Side-chain replacements in a nanobody against a ribosomal subunit interface protein

The target is the ribosomal subunit interface protein of Bacteria division TA06, or possibly one domain of it.

Target sequence: MKINITARHFDLTSALKEYIEETLTKLERFSNHLIEAHVILEKEGYRHIAEMVLHVNRSTLMAKEESDDMYMAADRAAEKLEKQIKRYEERLKDERHRAGSRNKETQGRR

Starting nanobody, numbered sequentially along the chain: QVQLVESGGGLVQAGGSLRLSCAASGSIGRILAMGWYRQAPGKERELVAAITSRGSTDYADSVKGRFTISRDNAKNTVYLQMNSLKPEDTAVYYCNFHTRPPSSYSSGVYSYWGKGTPVTVSS

Backbone model:
């Protein structure tokens, strides 16, 4: 998937960029439907905010987390996306199962 | 229990050099990134230098060309070589490690901070 990172009110380091890119790239092990992630990182004093918008087939997933450490905020946001990806994939699996059952029933009547 | 211990700080004249070390004690897990931050009196803590597990480095503009971050993987230790020191570099220097458990992909990040080592650069 494509990853875009925007940092507001602080300089994005290579360390943090590499961490976020690696973390988000690993989410592809849970789905091959991931298209693009938009990451907005913002520092407000000691508050570090990571917002992630993940475009998948037919849907958009998002997480926004806050910590006193930007790595932890990003990690928590990515963890929430992982859970949402797994739920999304389970819904697709269920839809394919129900569609397969309807197709078999329809074929048997034709 | 994990502790980060900084050493190598002290008083030095402008133009001098210091080498900071930070070592982890205890079981720290898998290191993702290490960094040095500093805080001068009345100022917010700021990033000085960071190094990734891949060896990529970043430096604050104010220290580029004068400071070098490095690591010793076998000792779980990060170093900061500080050359051409200026009075503006006077601060307490803190090391920071980010780690994760072996079984985690996008979760389980831990952040550890040292207690700090003071650096004073006199004119």
């Amino acid at each position: 998937m494509k990853i875009n990172i925007t940092a507001r009110h602080f300089d994005l380091t290579s360390a943090l960029k590499e961490y976020i890119e690696e973390t988000l790239t690993k989410l592809e092990r849970f789905s091959n439907h991931l298209i693009e992630a938009h990451v907005i990182l913002e520092k407000e004093g000691y508050r570090h905010i990571a917002e992630m918008v993940l475009h998948v087939n037919r849907s958009t997933l998002m997480a926004k987390e806050e910590s006193d450490d930007m790595y932890m905020a990003a990690d928590r946001a990515a963890e929430k996306l992982e859970k949402q990806i797994k739920r999304y994939e389970e819904r697709l699996k269920d839809e394919r199962h129900r569609a397969g059952s309807r197709n078999k029933e329809t074929q048997g009547r034709r | 229990q994990v502790q980060l211990v900084e050493s190598g700080g002290g008083l030095v004249q402008a133009g001098g050099s210091l080498r900071l070390s930070c070592a982890a004690s205890g079981s720290i897990g898998r290191i993702l990134a290490m960094g040095w931050y500093r805080q001068a009196p009345g100022k917010e803590r700021e990033l000085v230098a960071a190094i990734t597990s891949r060896g990529s480095t970043d430096y604050a503009d104010s220290v580029k060309g004068r400071f070098t971050i490095s690591r010793d993987n076998a000792k779980n230790t990060v170093y900061l070589q500080m050359n051409s020191l200026k009075p503006e570099d006077t601060a307490v220097y803190y090391c920071n490690f980010h780690t994760r458990p072996p079984s985690s992909y996008s979760s389980g990040v831990y952040s550890y901070w040292g207690k700090g080592t003071p650096v004073t650069v006199s004119s």

All structures and outcomes here are computed predictions, and none has been measured.

1. Problem: The binder's D58, in CDR2, lies against target T13 and S14 and hydrogen-bonds to S14, including its backbone. R100, in CDR3, sits near the like charge of target K26. What does D58E/R100G do? Solution: Predicted affinity decreases, and the variant cannot be placed reliably. Glutamate may overshoot S14, or glycine may loosen CDR3. The starting design remains the current lead.

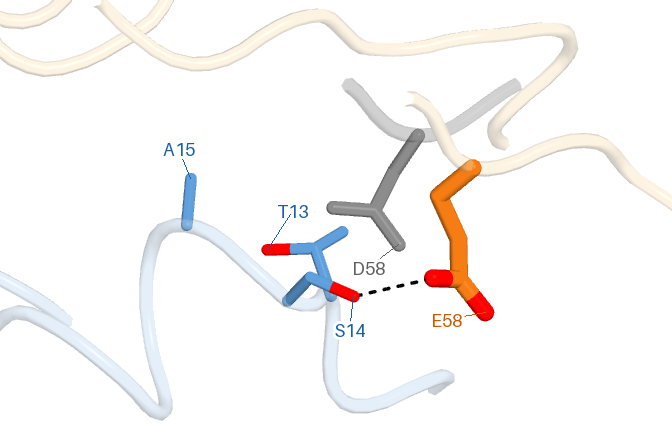
D58E beside target T13, S14 and A15, with the old side chain gray, the new one orange and target residues blue. The close-ups each come from a single predicted structure, whose polar contacts are dashed; the text counts only contacts that most of the models share.

2. Problem: The binder's S56, also in CDR2, hydrogen-bonds to target E18, while D58 holds S14. How does S56H/D58Y fare? Solution: The calculation strongly disfavors it and finds no dependable pose. Two rings replace small polar groups, probably crowding the start of the target's helix.

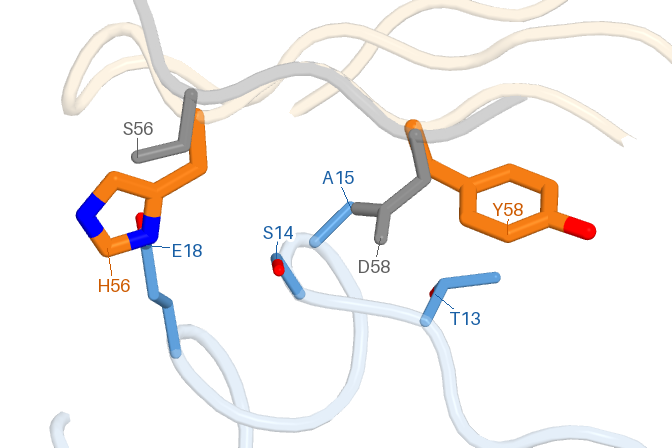
S56H/D58Y laid onto the earlier pose, near target T13, S14, A15 and E18.

3. Problem: D58N removes the charge from the binder's partner for target S14, and Y105S removes a CDR3 ring that grazes target R29. What follows from D58N/Y105S? Solution: Predicted affinity decreases. N58 keeps the contact with T13 and the bond to the S14 backbone but loses the other S14 contacts, and S105 has no lasting partner. An amide may be an incomplete substitute for the carboxylate, though either replacement could be responsible.

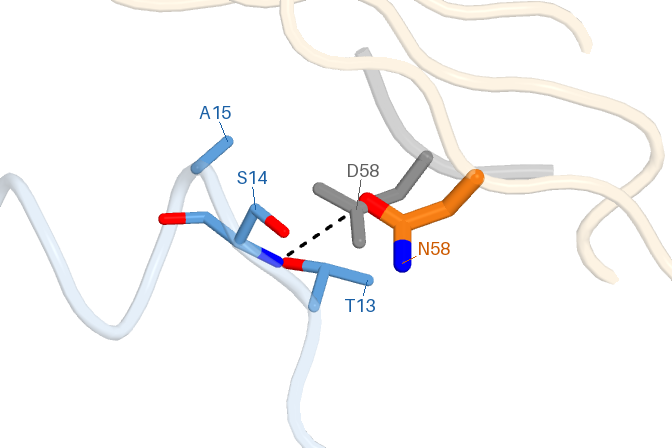
D58N with target T13, S14 and A15.

4. Problem: The binder's H98, in CDR3, hydrogen-bonds to target D69 and rests against D69 and Y71. Y105 only brushes target R29. What about H98E/Y105R? Solution: The pair is disfavored by the calculation, and its placement is uncertain. Each replacement could bring like charges together, E98 with D69 and R105 with R29.

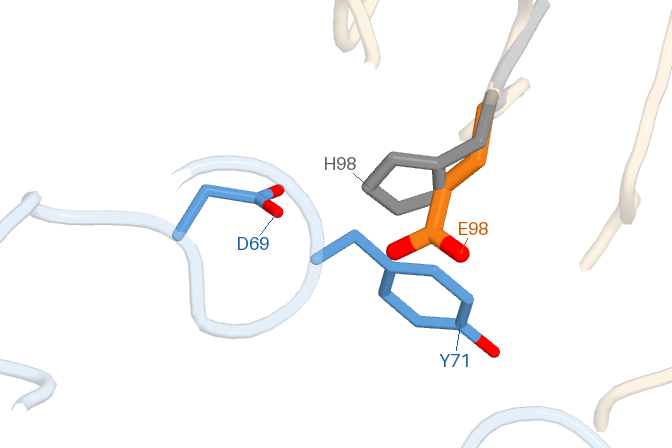
H98E laid onto the earlier pose, beside target D69 and Y71.

5. Problem: The binder's R100 carries a positive charge near target K26. What happens with R100Q alone? Solution: Predicted affinity is essentially unchanged, so the current lead stays. Q100 no longer opposes K26 and lightly touches target Y19. The repulsion apparently costs little, perhaps because both side chains are long and flexible.

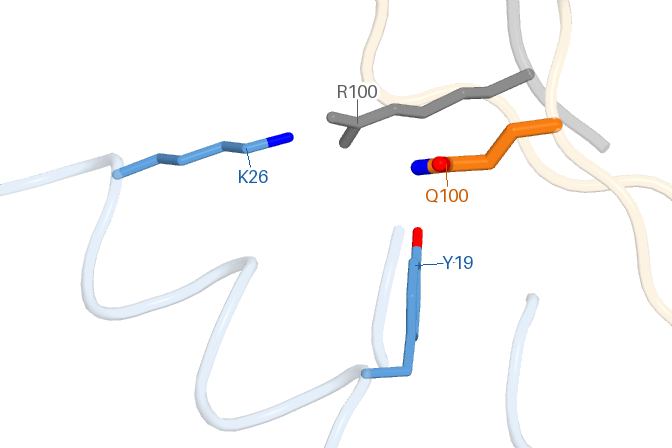
R100Q near target Y19 and K26.

6. Problem: D58T/H98Q alters the binder's hydrogen-bond partners for both target S14 and target D69, keeping each polar. How does it compare? Solution: Predicted affinity decreases sharply, with no trustworthy pose. Hydrogen bonds depend on reach and direction, so polarity alone is probably insufficient at one or both sites.

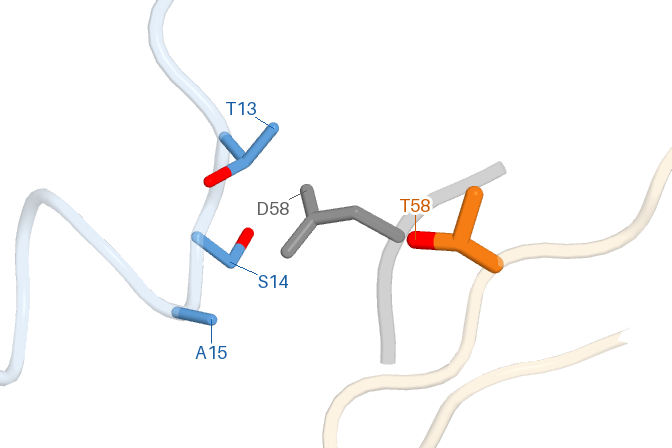
D58T beside target T13, S14 and A15.

7. Problem: The binder's A33, in CDR1, just reaches target Y71, and D58 bonds to target S14. What comes of A33Y/D58Y? Solution: The calculation disfavors it and settles on no clear arrangement. Position 33 may lack room for a ring, but the loss of aspartate could explain the result by itself.

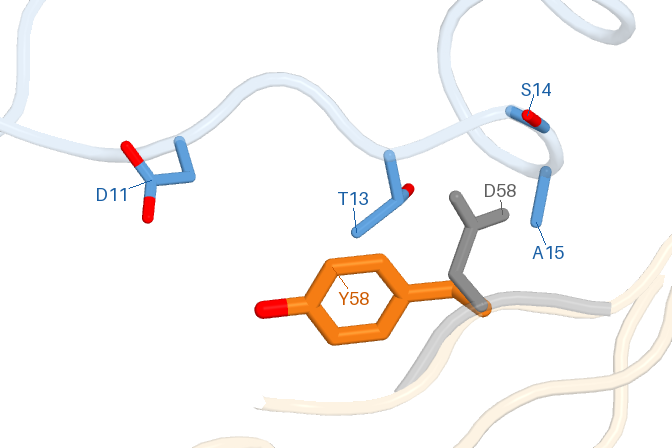
D58Y laid onto the earlier pose, near target D11, T13, S14 and A15.

8. Problem: D58F/Y105V puts nonpolar side chains where the binder meets target T13 and S14 and where it skims R29. What is the effect? Solution: A large decrease in predicted affinity, again without a reliable pose. Phenylalanine cannot reproduce the bonds to S14, which makes it the likelier cause.

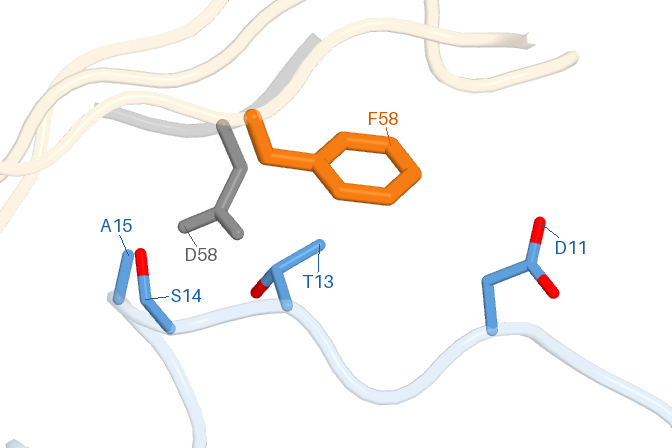
D58F near target D11, T13, S14 and A15.

9. Problem: The binder's S56 hydrogen-bonds to target E18. How does the calculation treat S56D? Solution: It makes no real difference, and the replacement is not kept. D56 loses the bond and sets a negative charge near E18. This tolerance suggests that position 56 contributes little in this design.

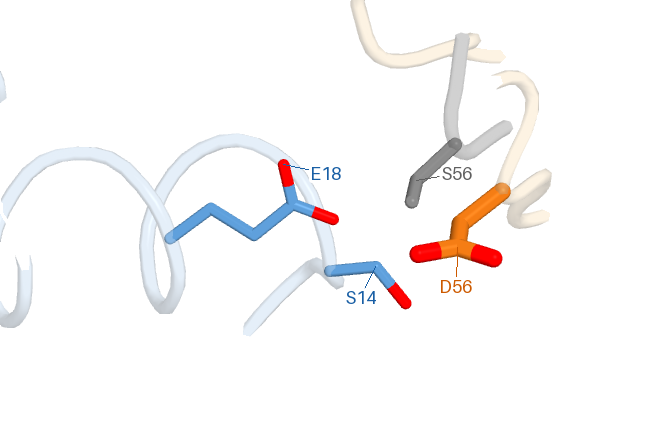
S56D with target S14 and E18.

10. Problem: The binder's T52, in CDR2, nestles against target S14, A15 and E18, and S56 bonds to E18. What does T52D/S56H bring? Solution: Predicted affinity increases, and this becomes the current lead. D52 hydrogen-bonds to S14 and touches A15, although its charge lies near E18. H56 only grazes S14, while D58 keeps its bonds to S14 but fits less closely there. The added bond may outweigh the repulsion, but neither replacement is tested alone.

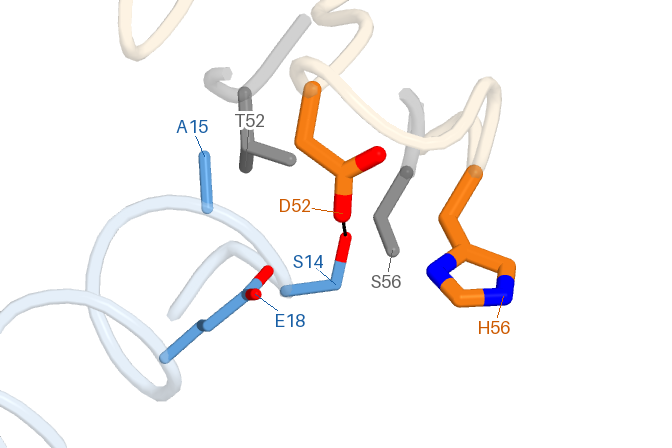
T52D/S56H beside target S14, A15 and E18.

11. Problem: In the current lead, H98 still meets target D69 and Y71, and R100 still faces target K26. What results from H98E/R100K? Solution: It is strongly disfavored by the calculation, and the pose is undetermined. Lysine preserves the charge at 100, so suspicion falls on E98, which would confront D69 with another acid, as in step 4.

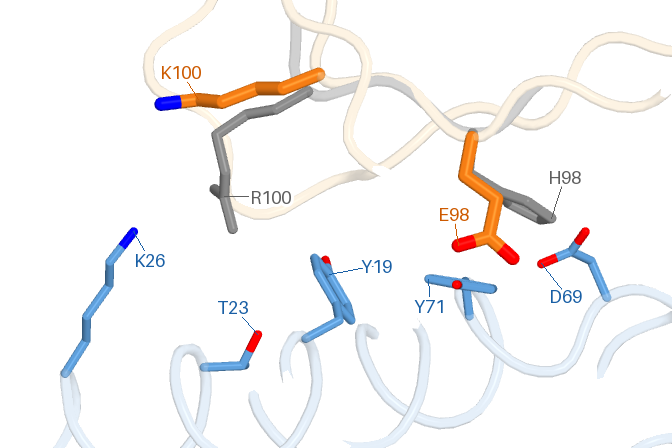
H98E/R100K laid onto the earlier pose, near target Y19, K26, D69 and Y71.

12. Problem: The binder's D52 and D58 both hydrogen-bond to target S14, and they touch A15 and T13 respectively. How does D52E/D58G fare? Solution: Predicted affinity decreases greatly, and no convincing pose emerges. Glycine has no side chain to offer S14, and glutamate may be too long for position 52.

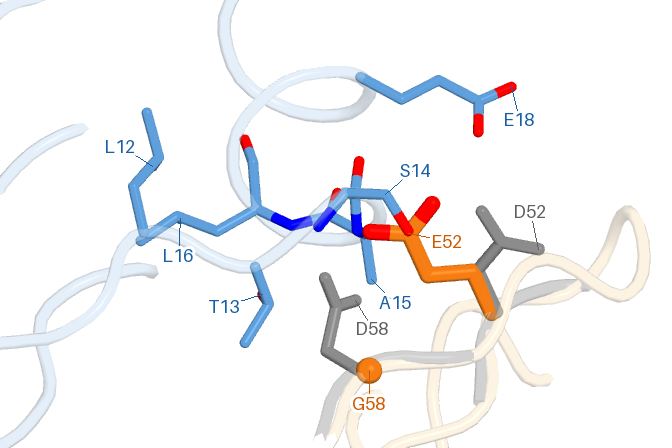
D52E/D58G laid onto the earlier pose, near target T13, S14, A15 and E18.

13. Problem: The binder's L32, in CDR1, leans on target Y19, and H56 brushes target S14. What does L32Y/H56Q change? Solution: Predicted affinity decreases. Y32 lies against E18 and Y19 and hydrogen-bonds to their backbone, while Q56 still brushes S14. These added contacts do not explain the loss.

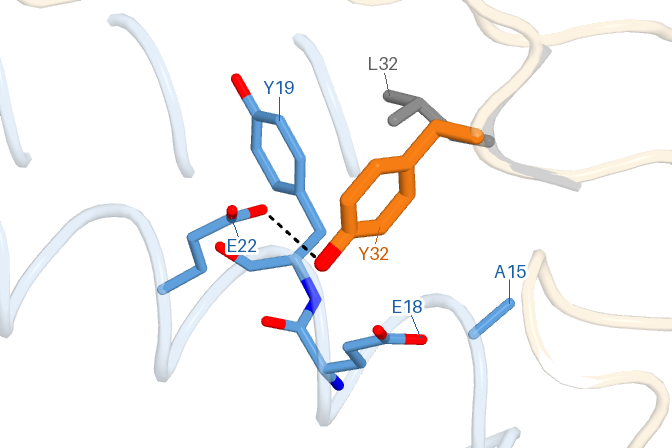
L32Y near target A15, E18, Y19 and E22.

14. Problem: The binder's H98 meets target D69 and Y71, and V109, also in CDR3, sits against target Y19, Y71 and M72. What about H98L/V109L? Solution: The calculation disfavors this heavily and cannot place it with confidence. L98 cannot hydrogen-bond to D69 through its side chain, and L109 may overfill the space that valine occupies.

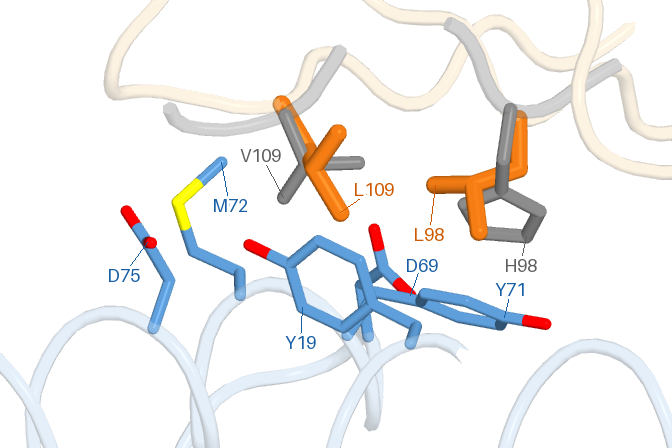
H98L/V109L with target Y19, D69, Y71, M72 and D75.

15. Problem: The binder's D52 bonds to target S14 and touches A15, with its charge close to E18. What happens with D52S? Solution: Predicted affinity increases greatly, giving a new current lead. S52 keeps the A15 contact and hydrogen-bonds to E18, as H56 now does too. The binder's R30 gains a salt bridge to target E22 while approaching the like charge of K26, and framework E44 loses its bridge to target K43. Exchanging an acid for a small hydroxyl group probably lets CDR2 settle around E18.

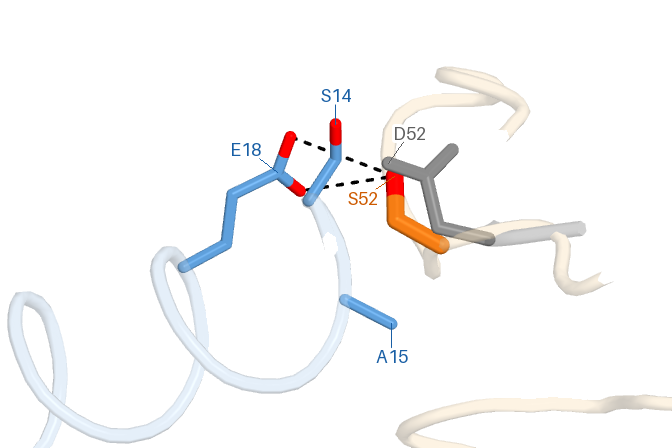
D52S beside target S14, A15 and E18.

16. Problem: The binder's L32 rests on target Y19, and R100 remains near target K26. How does L32I/R100L compare? Solution: It is favored by the calculation and becomes the current lead. I32 contacts both Y19 and target Y71, while L100 lightly touches Y19 and K26 without repulsion. Since removing that charge did little in step 5, the fit of isoleucine is a plausible cause, but it is not isolated.

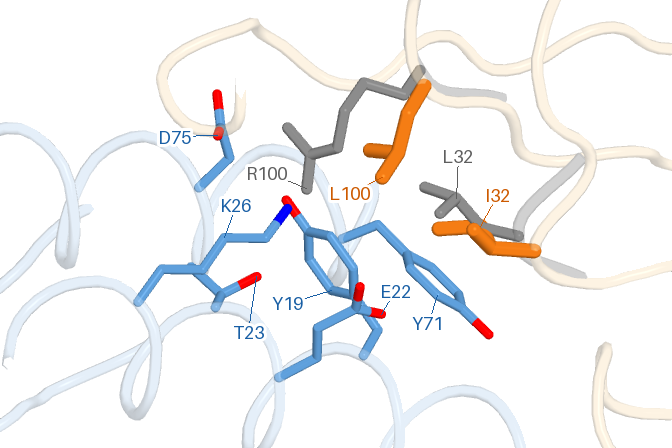
L32I/R100L near target Y19, E22, K26 and Y71.

17. Problem: The binder's S107, in CDR3, has no persistent target partner. What does S107Q do? Solution: Predicted affinity holds level, and the current lead is retained. Q107 reaches target E82 with a hydrogen bond, which may gain little at the rim, where water competes for both groups.

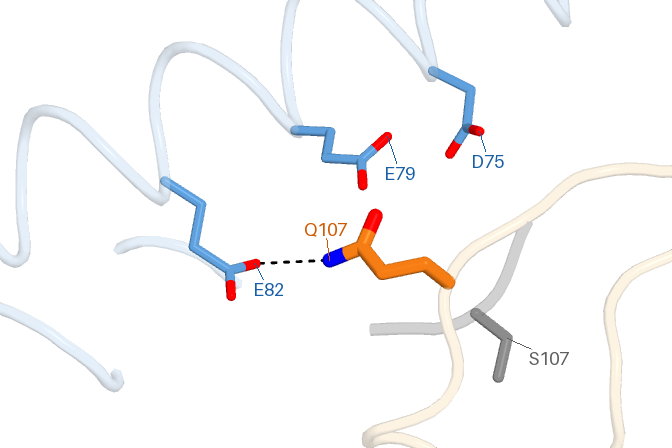
S107Q near target D75, E79 and E82.

18. Problem: The binder's S52 touches target A15 and bonds to E18. What follows from S52Q? Solution: Predicted affinity decreases steeply. Q52 keeps both contacts, but the binder's R30 moves away from target E22 and K26, and R54 loses its close fit against E18. The return of the bridge from binder E44 to target K43 and a new bond from the binder's G108 backbone to target D75 do not compensate. The longer side chain probably pushes neighboring residues out of position.

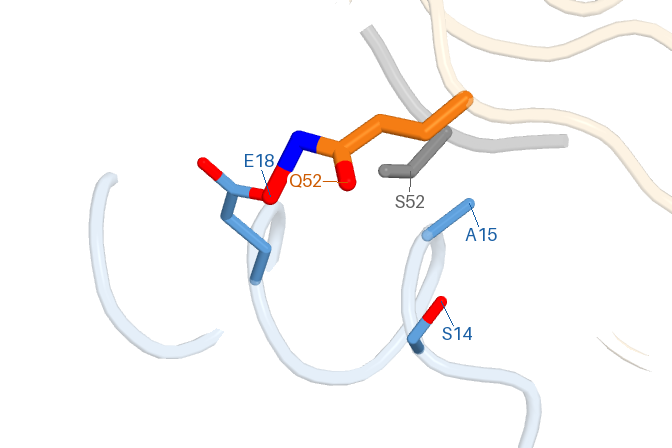
S52Q beside target S14, A15 and E18.

19. Problem: The binder's R54, in CDR2, lies against target E18 and forms a salt bridge with it. V109 contacts target Y19, Y71, M72 and D75. How does R54H/V109N fare? Solution: The calculation disfavors it, and the pose shifts. H54 still touches E18, now with a hydrogen bond, while N109 has no stable contact. The binder's I32 trades target Y71 for E22, A33 meets A15, and S52 moves closer against E18, but H56 loses its bond to E18. Losing the nonpolar contact, the salt bridge or both may account for the result.

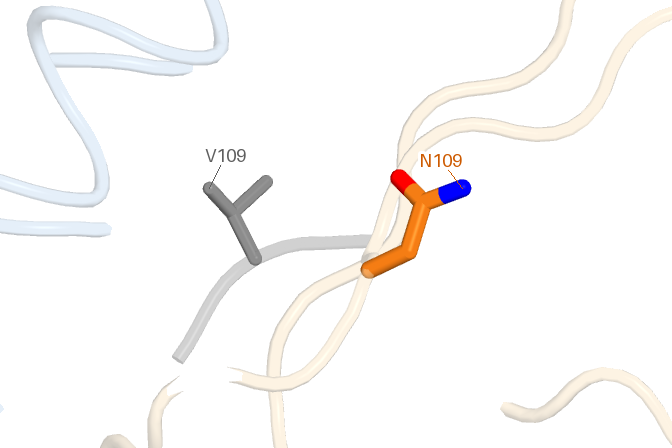
V109N, with the old binder laid onto the new pose and no target residue near enough to draw.

The best design is the current lead from step 16. It carries L32I/T52S/S56H/R100L, and its predicted affinity is far above that of the start, with a confidently modelled interface.

Final sequence: QVQLVESGGGLVQAGGSLRLSCAASGSIGRIIAMGWYRQAPGKERELVAAISSRGHTDYADSVKGRFTISRDNAKNTVYLQMNSLKPEDTAVYYCNFHTLPPSSYSSGVYSYWGKGTPVTVSS

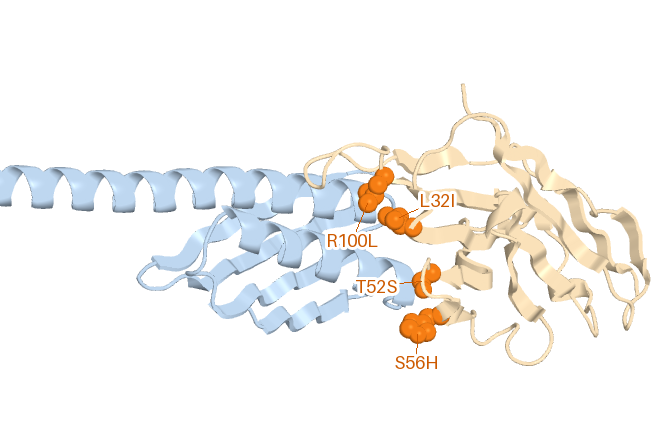
The final complex, with the target pale blue, the binder pale orange and the side chains that differ from the start as orange spheres.

What does this target want from a binder? Around target S14, A15 and E18, the predictions favor a precisely fitted polar CDR2. The clearest case is binder position 52, where serine far outperforms both aspartate and glutamine. S52, R54 and H56 together surround E18, although position 56 seems more tolerant. D58 holds T13 and S14, and every variant that replaces it is disfavored, though each also carries another replacement.

Against target Y19, Y71 and M72, the predictions favor compact nonpolar side chains, namely the binder's I32, A33 and V109. H98 and S111 supply hydrogen bonds to target D69, and R30 pairs with target E22. As with D58, the case for keeping H98 rests on paired replacements.

The predictions argue against an acidic or long side chain at 52, an acid at 98, and aromatic rings at 32, 33 or 58. They show little reward for only removing the charge at 100 or adding a peripheral hydrogen bond at 107.